The target is a bacterial antitoxin Xre/MbcA/ParS-like toxin-binding domain-containing protein, or possibly one domain of it: MGRMQVAERGDPKQVLRQCAAMGLDLKTVSFCLGVHPKTVERWLDGRSDPSEPAVRSLEKLDAICRTARRLLKPAAGRTWFAAPNKTLGGEPPLALIRRGELDRVRTVLGMLEWGIYS

The starting design is a 74-residue minibinder: DAFLDAIEDYFDQPALIRDEPAKQFFRLLRRMRRRLRRRGETGSRRYRRLDRMIRKYGPRLAPILEGEDEDDED

Structure prediction before any mutation:
């Protein structure tokens, strides 16, 4: 019961706002999650709840976007996510996000975040 | 090394990055190079990579580093 409040951290509205701020639109999030955009719209309207795997992916997307916002100027996210990235083997982070490979993107951003506080 | 690769990727798009993280990463690079110099490791691949990165990014960061008191790299 008490820790069920933690599931609210994956709130689709909040996560989609963070994604949009970093240039990750609804279509991209839908590709990442393997669902139709209308399914995401139903979550936003309160007509259905995301599955547990979708909640976990939304939490990872939220973390990616929040960390990116600390590193990048406003509105720079789309360009950064689209650019080839050596740490990701030359692939742009957006390609990994669209495939749902969120952990690799989170690792890169986590290394940078760690470096700031070191 | 993956960490230095990530920092390079970050710096290669200077128009996109925030000033304060960029300053912190540059200071970190200089500290890492200084540590290796103190250990007498100026011939190592890691030292040479750090030195190249510092020389590459220093002029590009000059506007946001104004007023910073930094160790000389000699």

The site includes a largely nonpolar helical surface, formed by target L71, M111, L112, W114, G115 and I116, which the binder's first two helices cover. A binder loop runs along the backbone of target R69 to K73 and reaches target A76, T79 and W80, while binder helix 1 hydrogen-bonds to the target loop at K86 and T87.

All structures and binding effects here come from computation, not measurement. Each mutant is built on and compared with the reference, the best design so far. Residues belong to the binder unless marked as the target's.

## Mutant 1: F25P

Problem. Describe the predicted binding consequence of F25P.

Solution. Decline, and a large one. In helix 2, F25 rests against target L71, L112, G115 and I116. With proline, the binder has no reliable modelled placement. Proline lacks both the ring and the backbone NH that a helix needs, so it probably distorts this part of the interface.

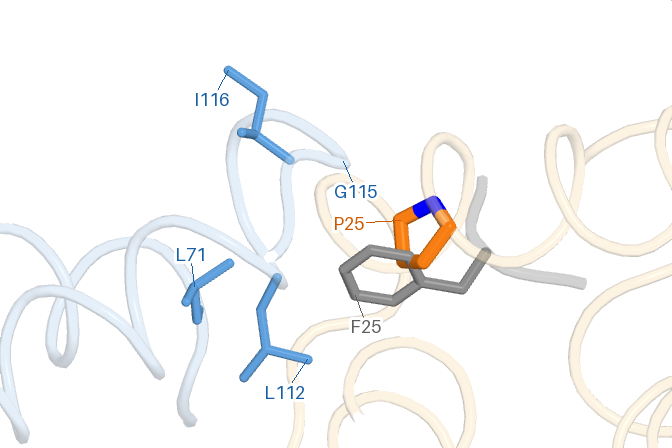
F25P is shown with target L71, L112, G115 and I116, the old side chain in gray, the new in orange and target residues in blue. Throughout, dashed lines are the polar contacts of just the one model drawn; the discussion ignores those that don't recur across predictions.

## Mutant 2: F3L

Problem. True or false: relative to the reference, F3L is predicted to favor binding.

Solution. False; it is predicted to disfavor binding. F3, in helix 1, covers target M111, W114 and G115. Leucine keeps the methionine and tryptophan but no longer reaches the glycine, which may account for the loss.

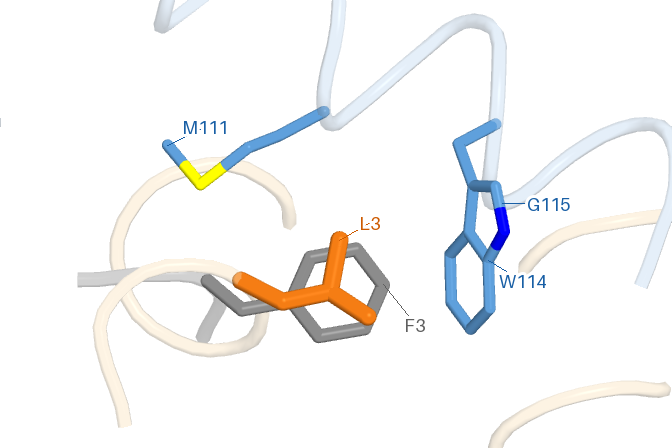
F3L is shown with target M111, W114 and G115.

## Mutant 3: A2P+D5F+L16Y

Problem. State whether A2P+D5F+L16Y is favorable or unfavorable for predicted binding.

Solution. Strongly unfavorable. In helix 1, P2 adds a backbone hydrogen bond to target T87, and F5 lies against target K86 and T87, where aspartate only grazes the threonine. Y10 also gains target L72. In the loop, Y16 keeps leucine's backbone bond to target K73 and its contact with target A76, but loses target T79 and W80. No single mutation can be blamed yet, but added contacts clearly do not guarantee a better prediction.

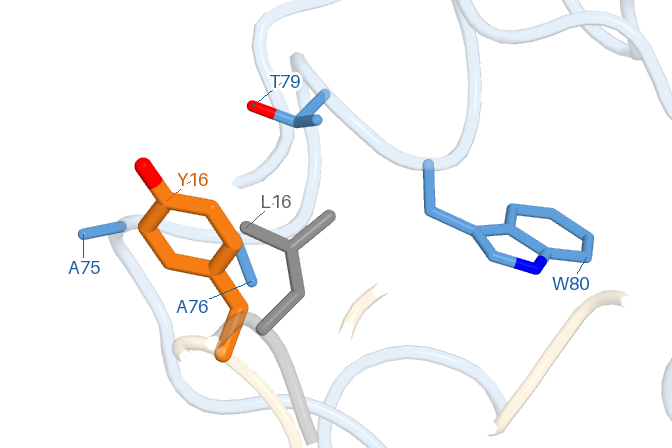
L16Y is shown with target A75, A76, T79 and W80.

## Mutant 4: A2P

Problem. If we swap in A2P alone, is the binder expected to hold the target any differently?

Solution. Not really; about the same as before. Either residue touches target M111, and proline is usually tolerated at the start of a helix. This points toward D5F, L16Y or the combination as the cause of the previous decline. The reference keeps A2.

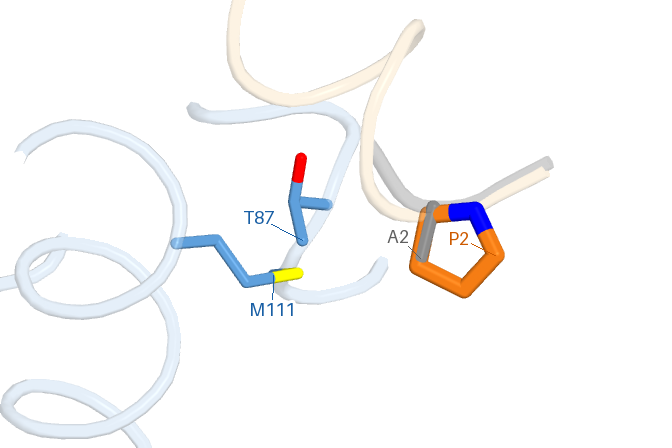
A2P is shown with target T87 and M111.

## Mutant 5: I54V

Problem. Is I54V a predicted upgrade?

Solution. Yes, an upgrade. Position 54 lies in helix 3, where neither isoleucine nor the smaller valine has lasting contact with the target, so its contacts do not explain the gain. An effect on the binder's own packing is possible. I54V joins the reference.

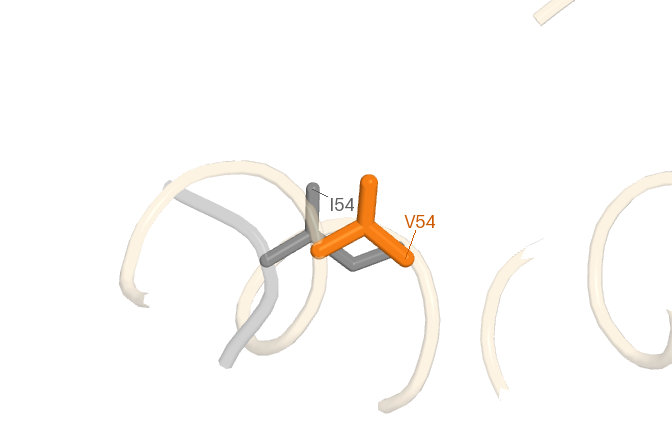
I54V is shown with no target residue near enough to draw.

## Mutant 6: R18A

Problem. After R18A, is the binder predicted to bind more or less avidly?

Solution. Much less avidly, it seems. From the loop, R18 hydrogen-bonds to the backbone of target R69 and L72 and lies along target L71, L72 and K73. Alanine retains only the backbone-to-backbone bond with target L71 and contact with target L72. A salt bridge from E8 to target K86 also disappears. Arginine's reach and hydrogen-bond donors suit exposed backbone carbonyls, and plausibly anchor the loop in this reference.

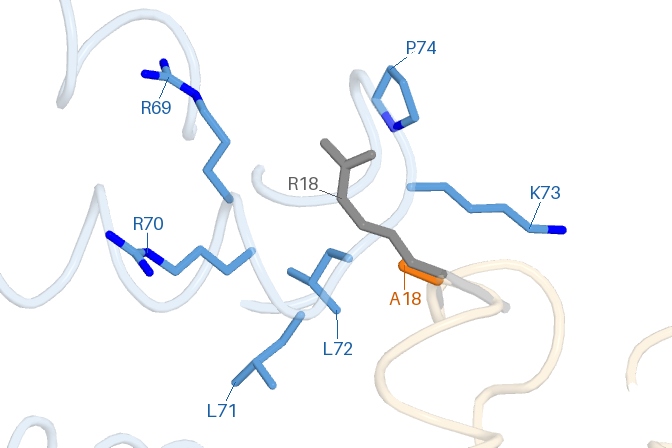
R18A is shown with target R69 through P74.

## Mutant 7: I17V

Problem. Give a verdict on the predicted effect of I17V on binding.

Solution. Decline. Both loop residues merely brush target L71, L72 and K73, so the contacts offer no explanation. The reference keeps I17.

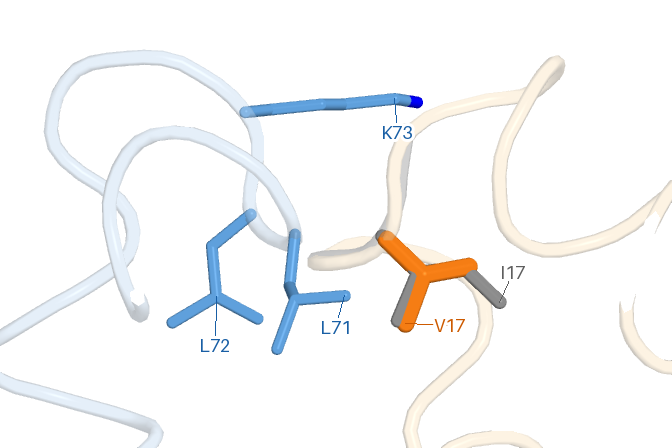
I17V is shown with target L71, L72 and K73.

## Mutant 8: D9T+R18I+P21Q

Problem. True or false: D9T+R18I+P21Q is expected to favor binding.

Solution. False; it is expected to disfavor binding heavily. In the reference, D9 in helix 1 hydrogen-bonds to target K86 and T87, R18 bonds to the target backbone, and P21 in helix 2 sits against target L71 and I116. The mutant yields no dependable bound arrangement. Removing the aspartate and arginine groups while bringing polar glutamine to a nonpolar patch could each hurt, but the effects cannot be separated.

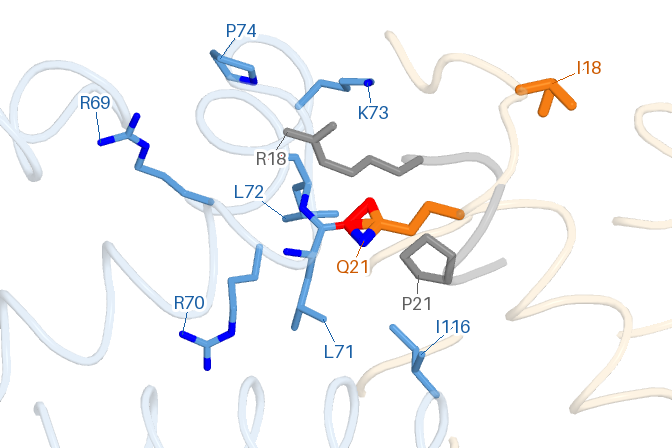
P21Q and R18I are shown with target R69 through P74 and I116.

## Mutant 9: L16M+Q24R+F25Y

Problem. Is L16M+Q24R+F25Y favorable or unfavorable for modelled binding?

Solution. Very unfavorable. L16 ordinarily meets target A76, T79 and W80, while Q24 in helix 2 touches target I116 and F25 covers the nonpolar patch. The mutant's placement is too uncertain to assign new contacts. Burying tyrosine's hydroxyl might be costly, though the flexible methionine or charged arginine could also be responsible.

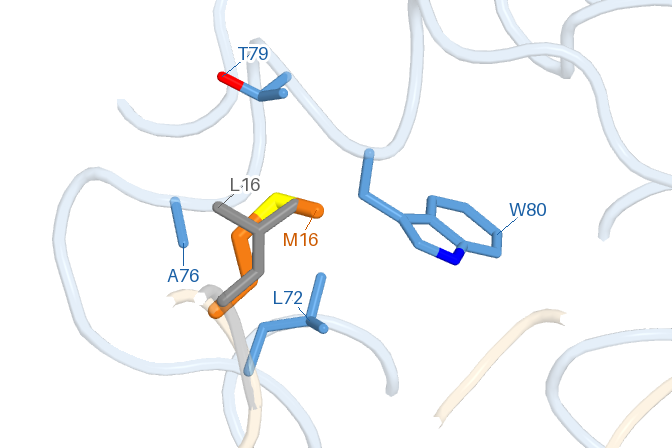
L16M is shown with target L72, A76, T79 and W80.

## Mutant 10: Y10F

Problem. With Y10F swapped in, does the predicted hold on the target change?

Solution. Yes, it weakens. Y10, in helix 1, contacts target L71 and L112 and hydrogen-bonds to the backbone of the former. Phenylalanine gains target L72 and W80 but cannot make that bond. Elsewhere, A2 loses target M111, F3 loses target W114 and F25 loses target L71, suggesting that the hydroxyl helps position the whole binder.

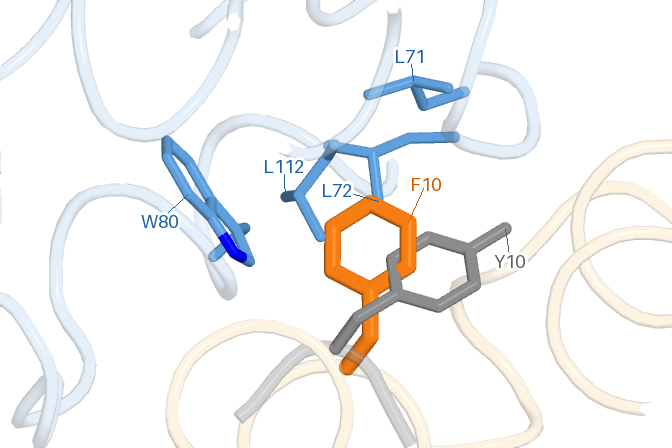
Y10F is shown with target L71, L72, W80 and L112.

## Mutant 11: F25L

Problem. Is F25L an upgrade in computed binding?

Solution. Yes, a large upgrade. Leucine keeps target G115 and I116 while giving up the ring's contacts with target L71 and L112. Lost contacts alone do not explain a gain. Perhaps a smaller nonpolar residue lets helix 2 settle more comfortably, provided that, unlike proline, it supports the helix. F25L joins I54V in the reference.

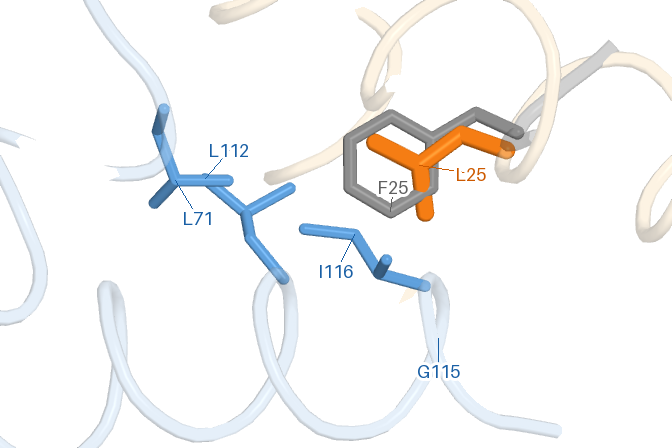
F25L is shown with target L71, L112, G115 and I116.

## Mutant 12: Q24A

Problem. After Q24A, does the modelled binder bind more or less avidly?

Solution. Apparently neither; predicted binding looks unchanged. Alanine touches target I116 as glutamine does, so the amide seems to add little. The reference keeps Q24.

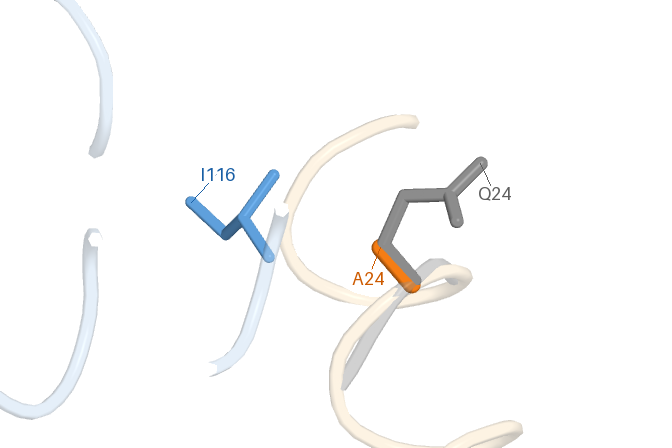
Q24A is shown with target I116.

## Mutant 13: R18A+Q24A+D69E

Problem. Describe the predicted binding consequence of R18A+Q24A+D69E.

Solution. None. A18 loses the hydrogen bond to target R69 and the packing against target L71 and K73, but keeps its backbone bond to target L71. A24 still meets target I116, and binder position 69, in the tail, has no persistent target contact with either acid. Given the earlier cost of R18A, either its companions compensate or this reference depends less on arginine. The reference stands.

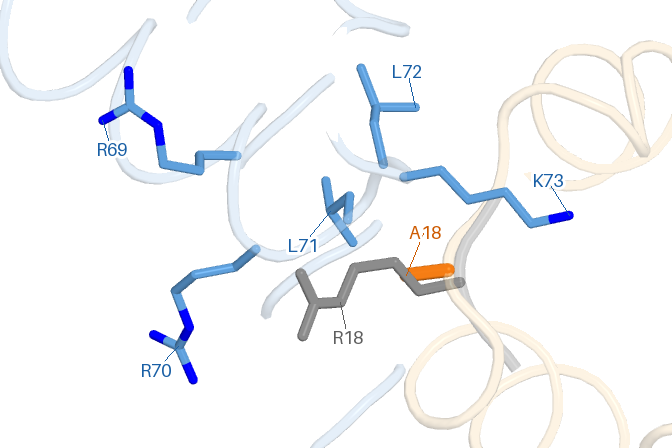
R18A is shown with target R69 through K73.

## Mutant 14: A2P

Problem. True or false: in the current reference, A2P is predicted to favor binding.

Solution. False; predicted binding is essentially unaffected. Proline again preserves alanine's contact with target M111, consistent with a tolerant helix start. It is not carried forward.

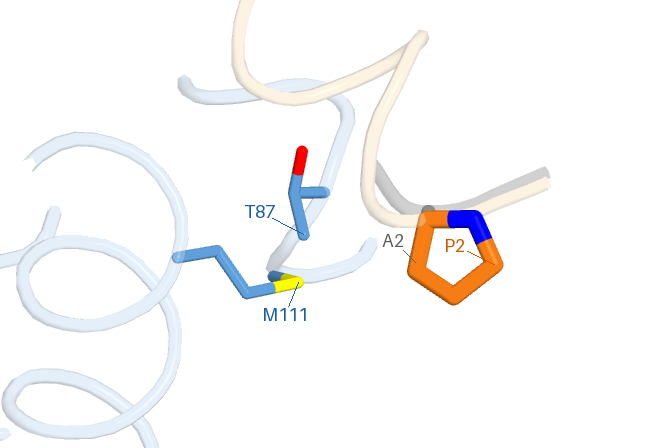
A2P is shown beside target T87 and M111.

## Mutant 15: R18A

Problem. State whether R18A alone is favorable or unfavorable for predicted binding in the current reference.

Solution. Neither; it looks neutral. Alanine sheds the same contacts as in mutant 13, and D5 gains a backbone hydrogen bond to target T87. Companion mutations are therefore unnecessary. Only F25L separates this reference from that of mutant 6, and here R18 already lacks its bond to target L72. Leucine may seat the binder so that it relies less on arginine. R18 stays.

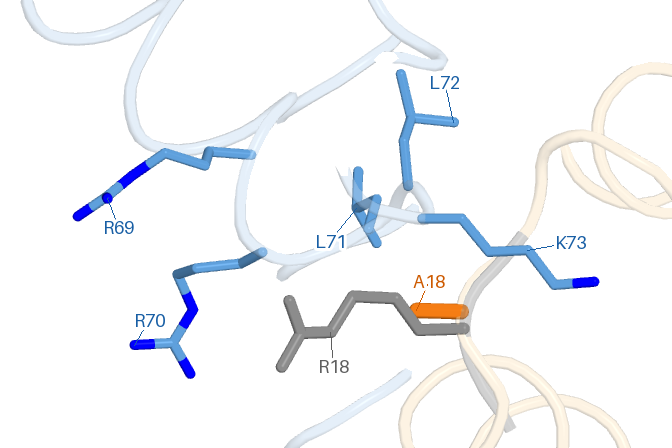
R18A is shown beside target R69, R70, L71, L72 and K73.

## Mutant 16: A2P+R18A+E66P

Problem. If we swap in A2P+R18A+E66P, is the expected hold any different?

Solution. Not really; much as before. P2 keeps target M111, and A18, though shorn of arginine's reach, still bonds to the backbone of target L71 and touches target L72. Position 66 has no regular target contact either way, and lies late in helix 3, where proline may disturb little. The reference is unchanged.

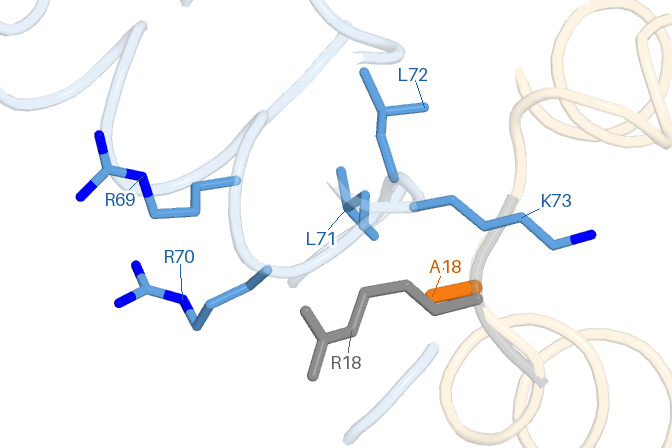
R18A is shown alongside target R69 through K73.

## Mutant 17: F3L+L16E+R49Q

Problem. Is F3L+L16E+R49Q a predicted upgrade?

Solution. Yes, an upgrade. E16 keeps the backbone bond to target K73 but leaves target A76, T79 and W80 to lie against that lysine, where opposite charges may help. Nearby, Q13 gains target W80 and P14 gains target T79 and A83, so the loop still covers the patch. L3 again loses target G115, A6 loses target L112, and position 49 in helix 3 has no lasting target contact before or after.

Since F3L alone is unfavorable in the starting design, the shifted loop contacts are a plausible source of the gain, but neither L16E nor R49Q is tested alone. All three mutations are carried forward.

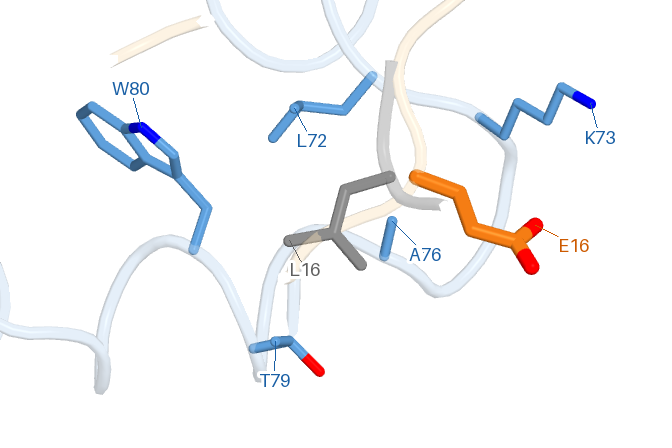
L16E is shown with target L72, K73, A76, T79 and W80.

## What the target wants

The best design carries F3L+L16E+F25L+R49Q+I54V, has a confidently modelled interface, and is predicted to bind far better than the start: DALLDAIEDYFDQPAEIRDEPAKQLFRLLRRMRRRLRRRGETGSRRYRQLDRMVRKYGPRLAPILEGEDEDDED

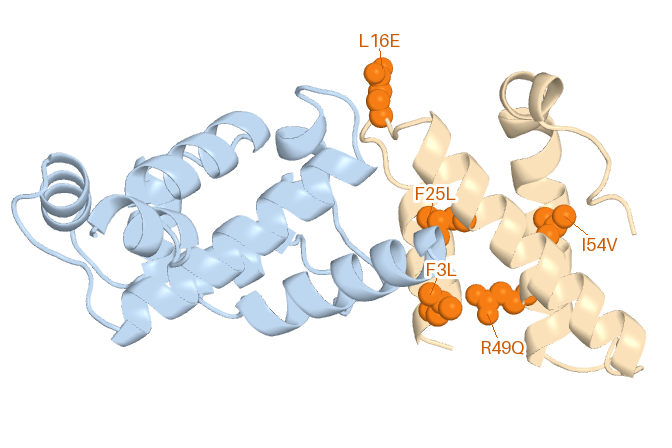
The final complex is shown with the target in pale blue, the binder in pale orange and side chains that differ from the start as orange spheres.

The predictions favor nonpolar cover for target L71 and the helix spanning target M111 to I116, supplied by binder positions 2, 3, 10, 21, 25 and 28. Fit appears to matter more than bulk: position 25 does much better with leucine than phenylalanine, whereas position 3 prefers phenylalanine when tested alone.

They also favor hydrogen bonds to the target backbone. Tyrosine at position 10 has direct support, while D9 and R31 make such bonds but are not tested singly. The loop pairs its backbone with the target's at positions 16 and 18, and the R18 side chain matters greatly with F25 but little with L25. Glutamate at 16 is accepted in a design whose neighboring residues cover target T79 and W80. Away from the interface, valine is preferred to isoleucine at 54.

The predictions tolerate A2P and Q24A, but argue against proline at 25, removing the hydroxyl at 10, shortening I17, and the combinations A2P+D5F+L16Y, D9T+R18I+P21Q and L16M+Q24R+F25Y.